The target is isoleucyl-tRNA synthetase from Gammaproteobacteria, the enzyme that attaches isoleucine to its tRNA. The sequence used here may represent a single domain.

Target sequence: MNDDFWDELLKVRGEVNKVIEQARADKKVGGSLEAAVTLYADADLAAKLNALGDELRFVLLTSGANVADYASASADAQQSELLKGLKVALE

The binder is an antibody Fv, with a heavy variable domain (VH) and a light one (VL).

Starting design: VH: QVQLVESGGGSVQPGRSLRLSCEASGFTVSSQAMHWVRQPPGKGLEWVSSILAAPNYTAYADSVKGRFTISRDNARNSLYLQMNSLRLEDTAFYYCAKPADPSSPEFAGYLYWGQGTLVTVSS VL: QSVLTQPPSASGTPGQRVTISCSGSSSNIGFNDVYWYQQLPGTAPKLLIYRNNKRPSGVPDRFSGSRSGTSASLAISGLRSEDEADYYCAAWDENKIILMVFGTGTKVTVL

In silico complex, binder last:
């Protein structure tokens, strides 16, 4: 197994969890598996995330996970501080 | 009906190898994440290894990394655990397990387990 | 490897309520949902509770779960002799992908 790939996925999960935690504090969701997310990722990161296919949401522990182009991010997507090529939005 | 049946356990001396098998029915082993969990006799459960359905990424507990290899054979609808350089502390019942289908509300838990196969490592 | 802490045993008489605590950390229970497994003597574990407080089909409603902070609890109301088993909590770990951390286990005895 490529440890660098898993380390990057842990960072992505951490950034997703920050967005979910904010939504729980705002009472928009009750638990982690009630949240579906869209990941707006640059080309390199998107390719890695898309390699997981339908299992991406299992790795993120969300009810859904979609990957879209970084440049197409909606206005409500939150810029990841740790990963420059990632924005996260709740669906 | 989902069923998981482990085999290949036995008694071996330290340093030897064993290969465990988990034969699946009621689903396609390539379509789901699959897991090995072990339990030393009289003790608790410990995660050992997992393999994702796509693209076959694998993960291992630190205690077995470099010694154990998880794999599957789609033609035989089976999951394997190759255990090399076995140690006394590897003595345990070994279970294969899978989560519910992705559309199921139980998705993230281990819903289905086999009956387990005993591995004993002793001098 | 991390482990969730449970009392080693709990007991009750038929009809009583028994609770089992499960203590973890911010890297597991503090963020991720909790699962509970029942293991009857000589058998494989069986999923009893998923996502903190939900029951799979076929699990009676006298089993209930809760999660608060970095801790979780399983309650068995109307205790029956067939509930005599080992019970394990579990949660995914934030520090590793695809790592489920199990509890130390609690043996429930029906007196």

The site is mostly helical. It combines hydrophobic target residues, including F5, W6, L9, L10, F58, V59 and L61, with polar ones such as R13, N17 and E55. In the starting design, the VH loops lie against target W6, E55 and F58, while the VL loops share the hydrophobic surface and reach target R13 and N17.

Binder residues carry the prefix VH or VL, and numbering runs sequentially along each chain instead of following an antibody scheme. Every complex described is a computed model, and every outcome is a prediction drawn from it.

## Trial 1: VH L52P

VH L52P ranks worse than the starting design, which remains the running best. The leucine, in CDR-H2, rests against target W6, E55 and F58. With proline, the binder cannot be placed reliably, so there are no new contacts to compare. Proline has less reach and restricts the backbone, and either property could disturb the fit against these aromatic rings.

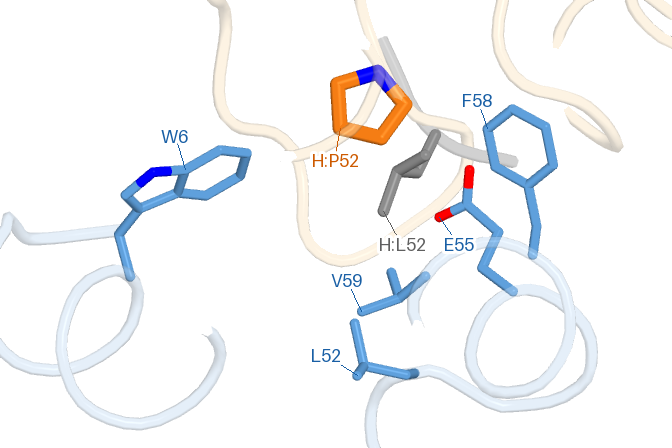
VH L52P beside target W6, L52, E55, F58 and V59, with the old side chain in gray, the new one in orange and target residues in blue. Only one of the repeated predictions is pictured each time, with dashes for its possible hydrogen bonds; the description keeps to bonds found in a majority of the models.

## Trial 2: VH P102Y

With VH P102Y the design ranks better and becomes the running best. The proline in CDR-H3 offers only a backbone hydrogen bond to target R57. Tyrosine keeps that bond, lies against target D54, E55 and F58, and hydrogen bonds to E55. A ring tipped with a hydroxyl seems well suited to a spot where aromatic and acidic residues meet.

Elsewhere, VH F107 gains contact with target L33 and VL F31 forms a backbone hydrogen bond to target R24, while VL I98 loses contact with target W6.

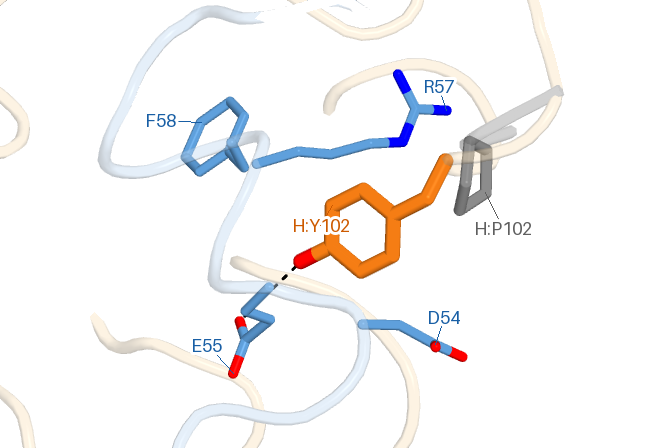
VH P102Y with target D54, E55, R57 and F58.

## Trial 3: VL N32Y

VL N32Y ranks better and is carried forward. The asparagine in CDR-L1 only grazes target S32 and L61, whereas tyrosine settles against L61 and hydrogen bonds to target R13 and N17. The longer side chain probably helps by joining a nonpolar surface to polar partners that asparagine does not reach. This apparently outweighs losing the salt bridge from VL E94 to target R13 and a hydrogen bond from VL R51 to the backbone of target L33.

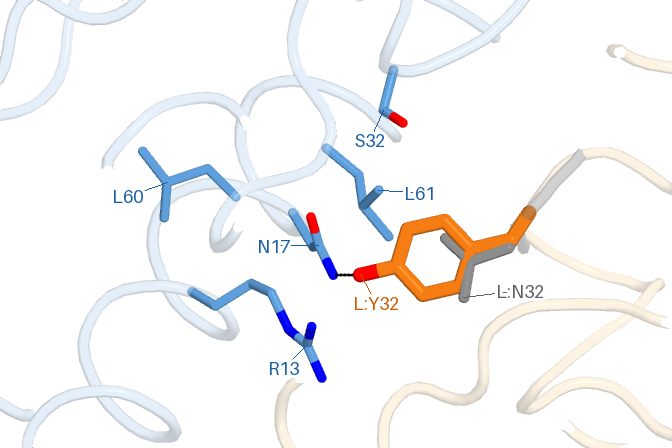
VL N32Y among target R13, N17, S32, L60 and L61.

## Trial 4: VH T58V

VH T58V ranks about the same as the running best and is not kept. Threonine and valine both make a backbone hydrogen bond to target W6 from this CDR-H2 position. Exchanging a side-chain hydroxyl for a methyl group leaves that bond intact, which may explain the indifference.

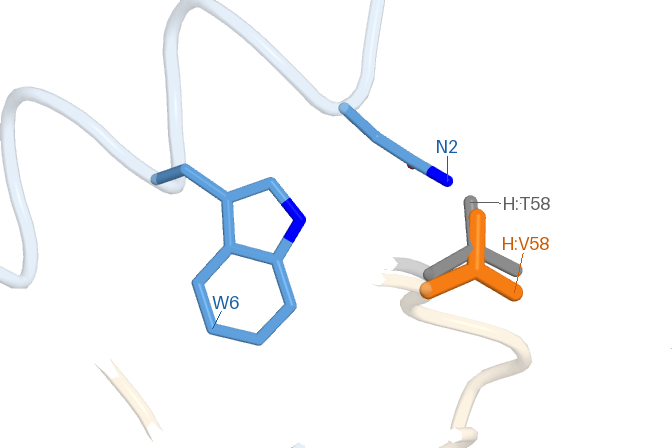
VH T58V near target N2 and W6.

## Trial 5: VH Y57S

The ranking is essentially unchanged by VH Y57S, so tyrosine stays. Its ring, in CDR-H2, lies against target F5 and W6, while serine touches target M1 and W6. An aromatic ring therefore seems dispensable here, perhaps because a small side chain can still maintain contact with target W6.

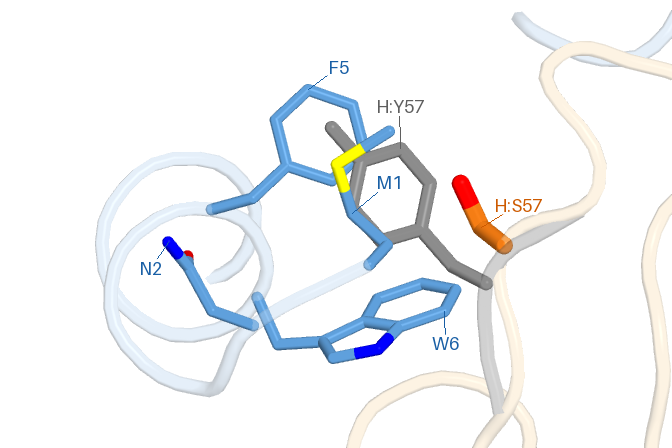
VH Y57S alongside target M1, N2, F5 and W6.

## Trial 6: VL D33N

VL D33N ranks far worse and is discarded. In the running best, this CDR-L1 aspartate only brushes target L33, and asparagine makes similarly faint contact with target G31. Across the interface, VH A54 loses its backbone hydrogen bond to target E55.

The local contacts do not explain so large a drop. Since the mutation removes a negative charge with little change in shape, an effect on electrostatics or loop structure is possible.

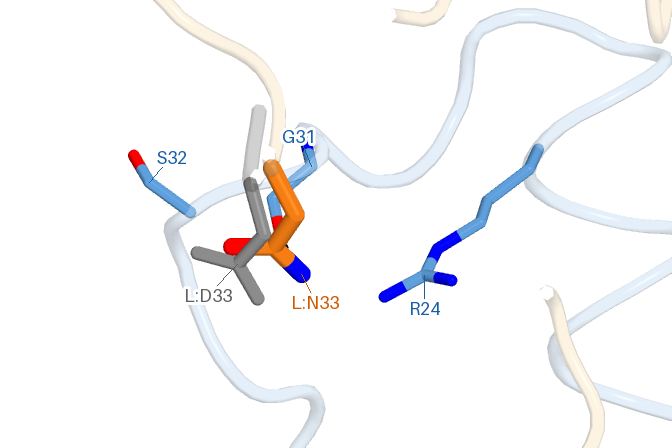
VL D33N with target R24, G31 and S32, the old binder superimposed on the new pose.

## Trial 7: VL Y35R

With VL Y35R the design ranks far worse, and the running best stands. The tyrosine in CDR-L1 has marginal contact with target L33, and arginine finds no consistent partner on the target. The binder shifts, parting VH A33 and VH L52 from target F58 and breaking the hydrogen bond from VH Y102 to target E55. A long, positively charged side chain may be hard to accommodate here without unsettling the VH contacts.

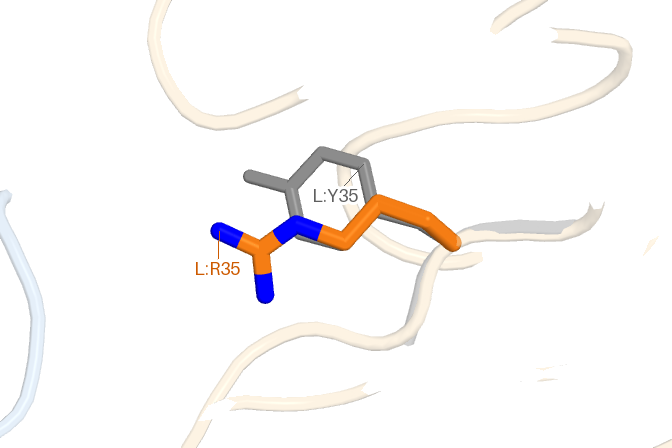
VL Y35R, with the old binder overlaid on the new pose and no target residue near enough to draw.

## Trial 8: VL Y35N

VL Y35N ranks about level with the running best and is not adopted. Asparagine also gives up the faint contact with target L33, while VL I97 gains a backbone hydrogen bond to target R13. Because the tyrosine can go at little cost, the penalty for arginine probably arises from its own charge or length.

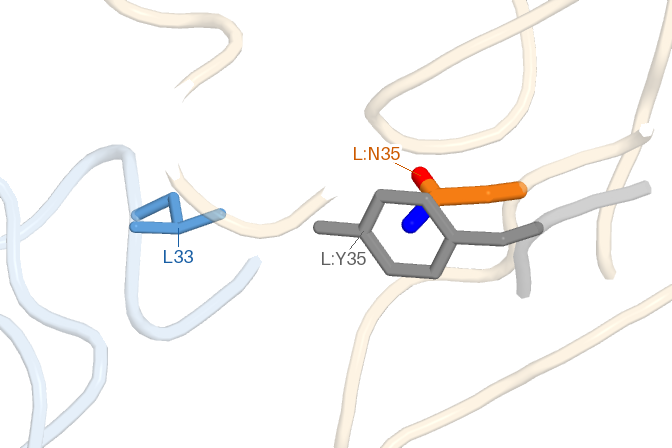
VL Y35N next to target L33.

## Trial 9: VH A59K

VH A59K ranks better and joins the two tyrosine mutations in the running best. Both alanine and lysine touch target W6 from CDR-H2, though lysine has a longer hydrocarbon stem to offer the indole ring. The framework residue VH K65 gains a salt bridge with target D3, and VL E94 loses a backbone hydrogen bond to target R13.

The new salt bridge belongs to a different lysine, so the benefit may be partly indirect. Added positive charge could also suit the acidic N-terminal stretch of the target.

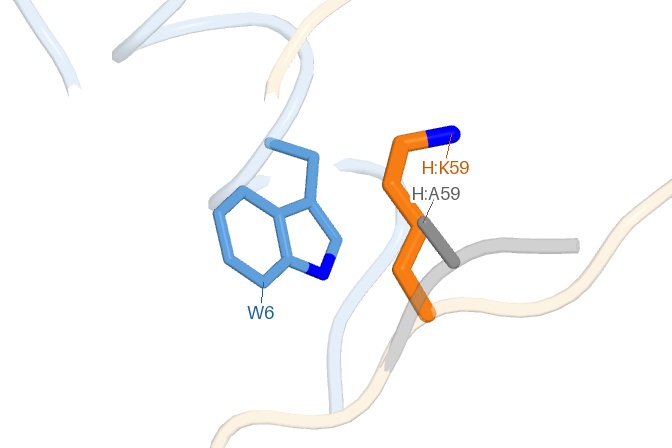
VH A59K beside target W6.

## Trial 10: VH T58A

VH T58A leaves the ranking about where it is, and threonine is retained. Alanine preserves the backbone hydrogen bond to target W6. VH P55 gains contact with target A51 and L52, while the salt bridge from VH K65 to target D3 disappears. Together with the valine result, this suggests that the position contributes mainly through its backbone.

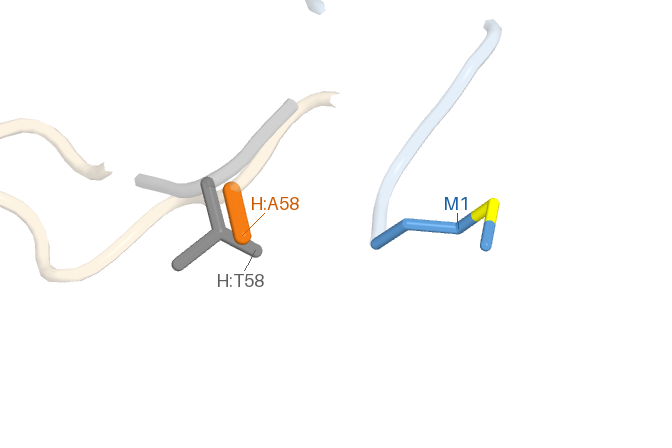
VH T58A with target M1.

## Trial 11: VH Y57G

The design carrying VH Y57G ranks far worse and is set aside. Tyrosine's contacts with target F5 and W6 vanish, glycine makes no lasting contact in their place, and the binder adopts a different pose. Since serine is tolerated, loss of the ring alone is an unlikely cause. Glycine may make CDR-H2 too flexible, or remove the minimum of side chain needed against target W6.

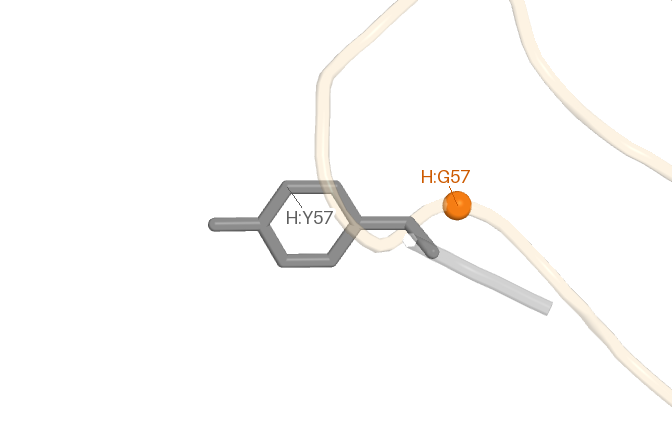
VH Y57G, with the old binder aligned onto the new pose and no target residue within drawing range.

## Trial 12: VL I97L

VL I97L makes no appreciable difference to the ranking, so isoleucine remains. From CDR-L3 it nestles among target W6, L9, L10 and V59. Leucine covers much the same patch, trading target V59 for R13. This nonpolar surface appears to accept either branching pattern in a side chain of this size.

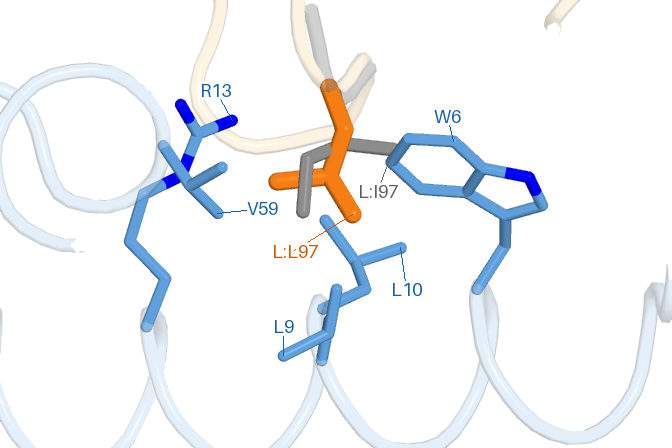
VL I97L among target W6, L9, L10, R13 and V59.

## Trial 13: VL I98L

VL I98L ranks on a par with the running best and is not carried forward. This CDR-L3 isoleucine only skims target F58 and V59, whereas leucine sits more closely against target W6 and F58. The closer contact brings no evident reward, perhaps because other binder residues already cover both rings.

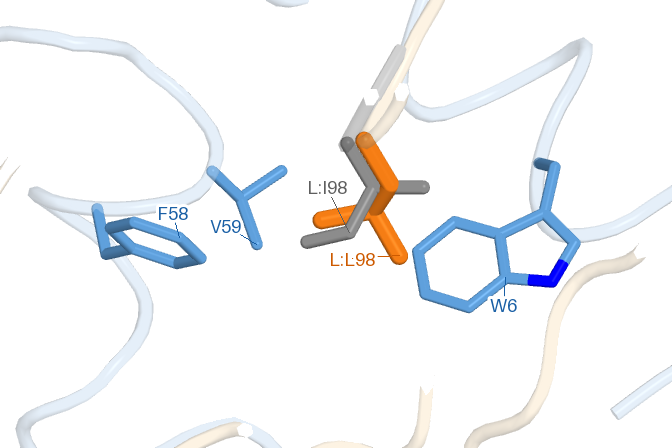
VL I98L with target W6, F58 and V59.

## Trial 14: VL L99G

VL L99G ranks worse, and leucine is kept. Neither residue holds a stable contact with the target from this CDR-L3 position, but the neighbors change: VL E94 loses its hydrogen bond to target N17, and VL I97 gains a backbone hydrogen bond to target R13. Leucine may support the shape of the loop in a way that flexible glycine cannot.

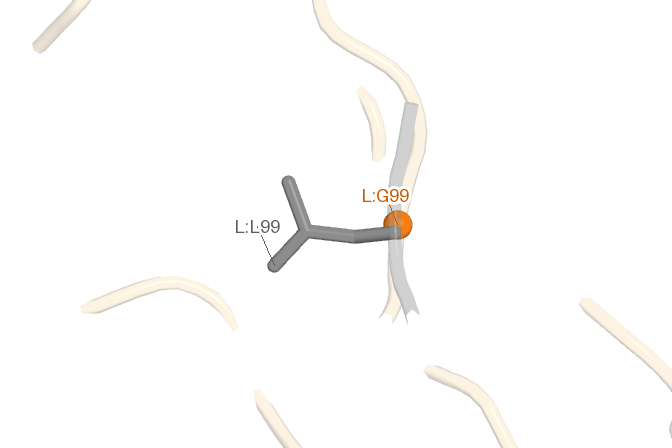
VL L99G, with no target residue close enough to appear.

## Trial 15: VL K96W

With VL K96W the design ranks far worse, so lysine stays. Both residues make a backbone hydrogen bond from CDR-L3 to target R13. However, the hydrogen bonds from VL Y32 to target R13 and from VL E94 to target N17 are lost. In exchange, VL F31 touches target E21 and VL E94 gains a backbone hydrogen bond to target R13. The bulky indole, or the loss of charge, plausibly disrupts this polar network more than the new contacts can offset.

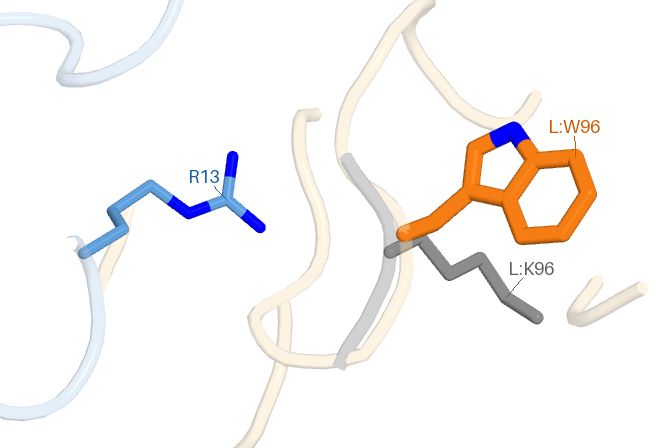
VL K96W beside target R13.

## The final design and what the target favors

The overall best is VH A59K + VH P102Y + VL N32Y. It ranks far better than the starting design, and its interface is predicted with confidence.

Final design: VH: QVQLVESGGGSVQPGRSLRLSCEASGFTVSSQAMHWVRQPPGKGLEWVSSILAAPNYTKYADSVKGRFTISRDNARNSLYLQMNSLRLEDTAFYYCAKPADYSSPEFAGYLYWGQGTLVTVSS VL: QSVLTQPPSASGTPGQRVTISCSGSSSNIGFYDVYWYQQLPGTAPKLLIYRNNKRPSGVPDRFSGSRSGTSASLAISGLRSEDEADYYCAAWDENKIILMVFGTGTKVTVL

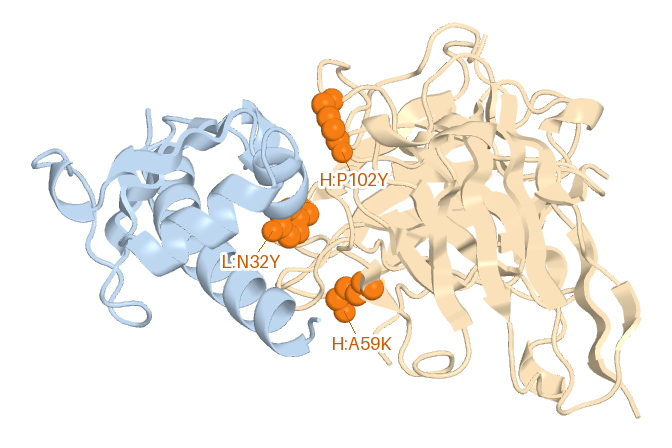
The whole final complex, with the target in pale blue, the binder in pale orange and the side chains that differ from the start as orange spheres.

The predictions favor a binder that covers the hydrophobic surface around target W6 and F58. VH L52, VH Y57, VH K59 and VL I97 surround the former, while VH A33, VH Y102, VH F107 and VL W92 meet the latter. Where this surface borders polar residues, tyrosine is favored: VH Y102 bonds to target E55, and VL Y32 to target R13 and N17. Lysine is preferred over alanine at VH 59.

Other positions allow some freedom. Isoleucine or leucine serves at VL 97 and VL 98, VH 58 accepts valine or alanine, VH 57 accepts serine, and VL 35 accepts asparagine.

The predictions disfavor proline at VH 52, glycine at VH 57 or VL 99, arginine at VL 35, tryptophan at VL 96, and asparagine in place of VL D33. Several of these positions have little direct contact with the target, so sparse contact alone does not make a residue safe to change.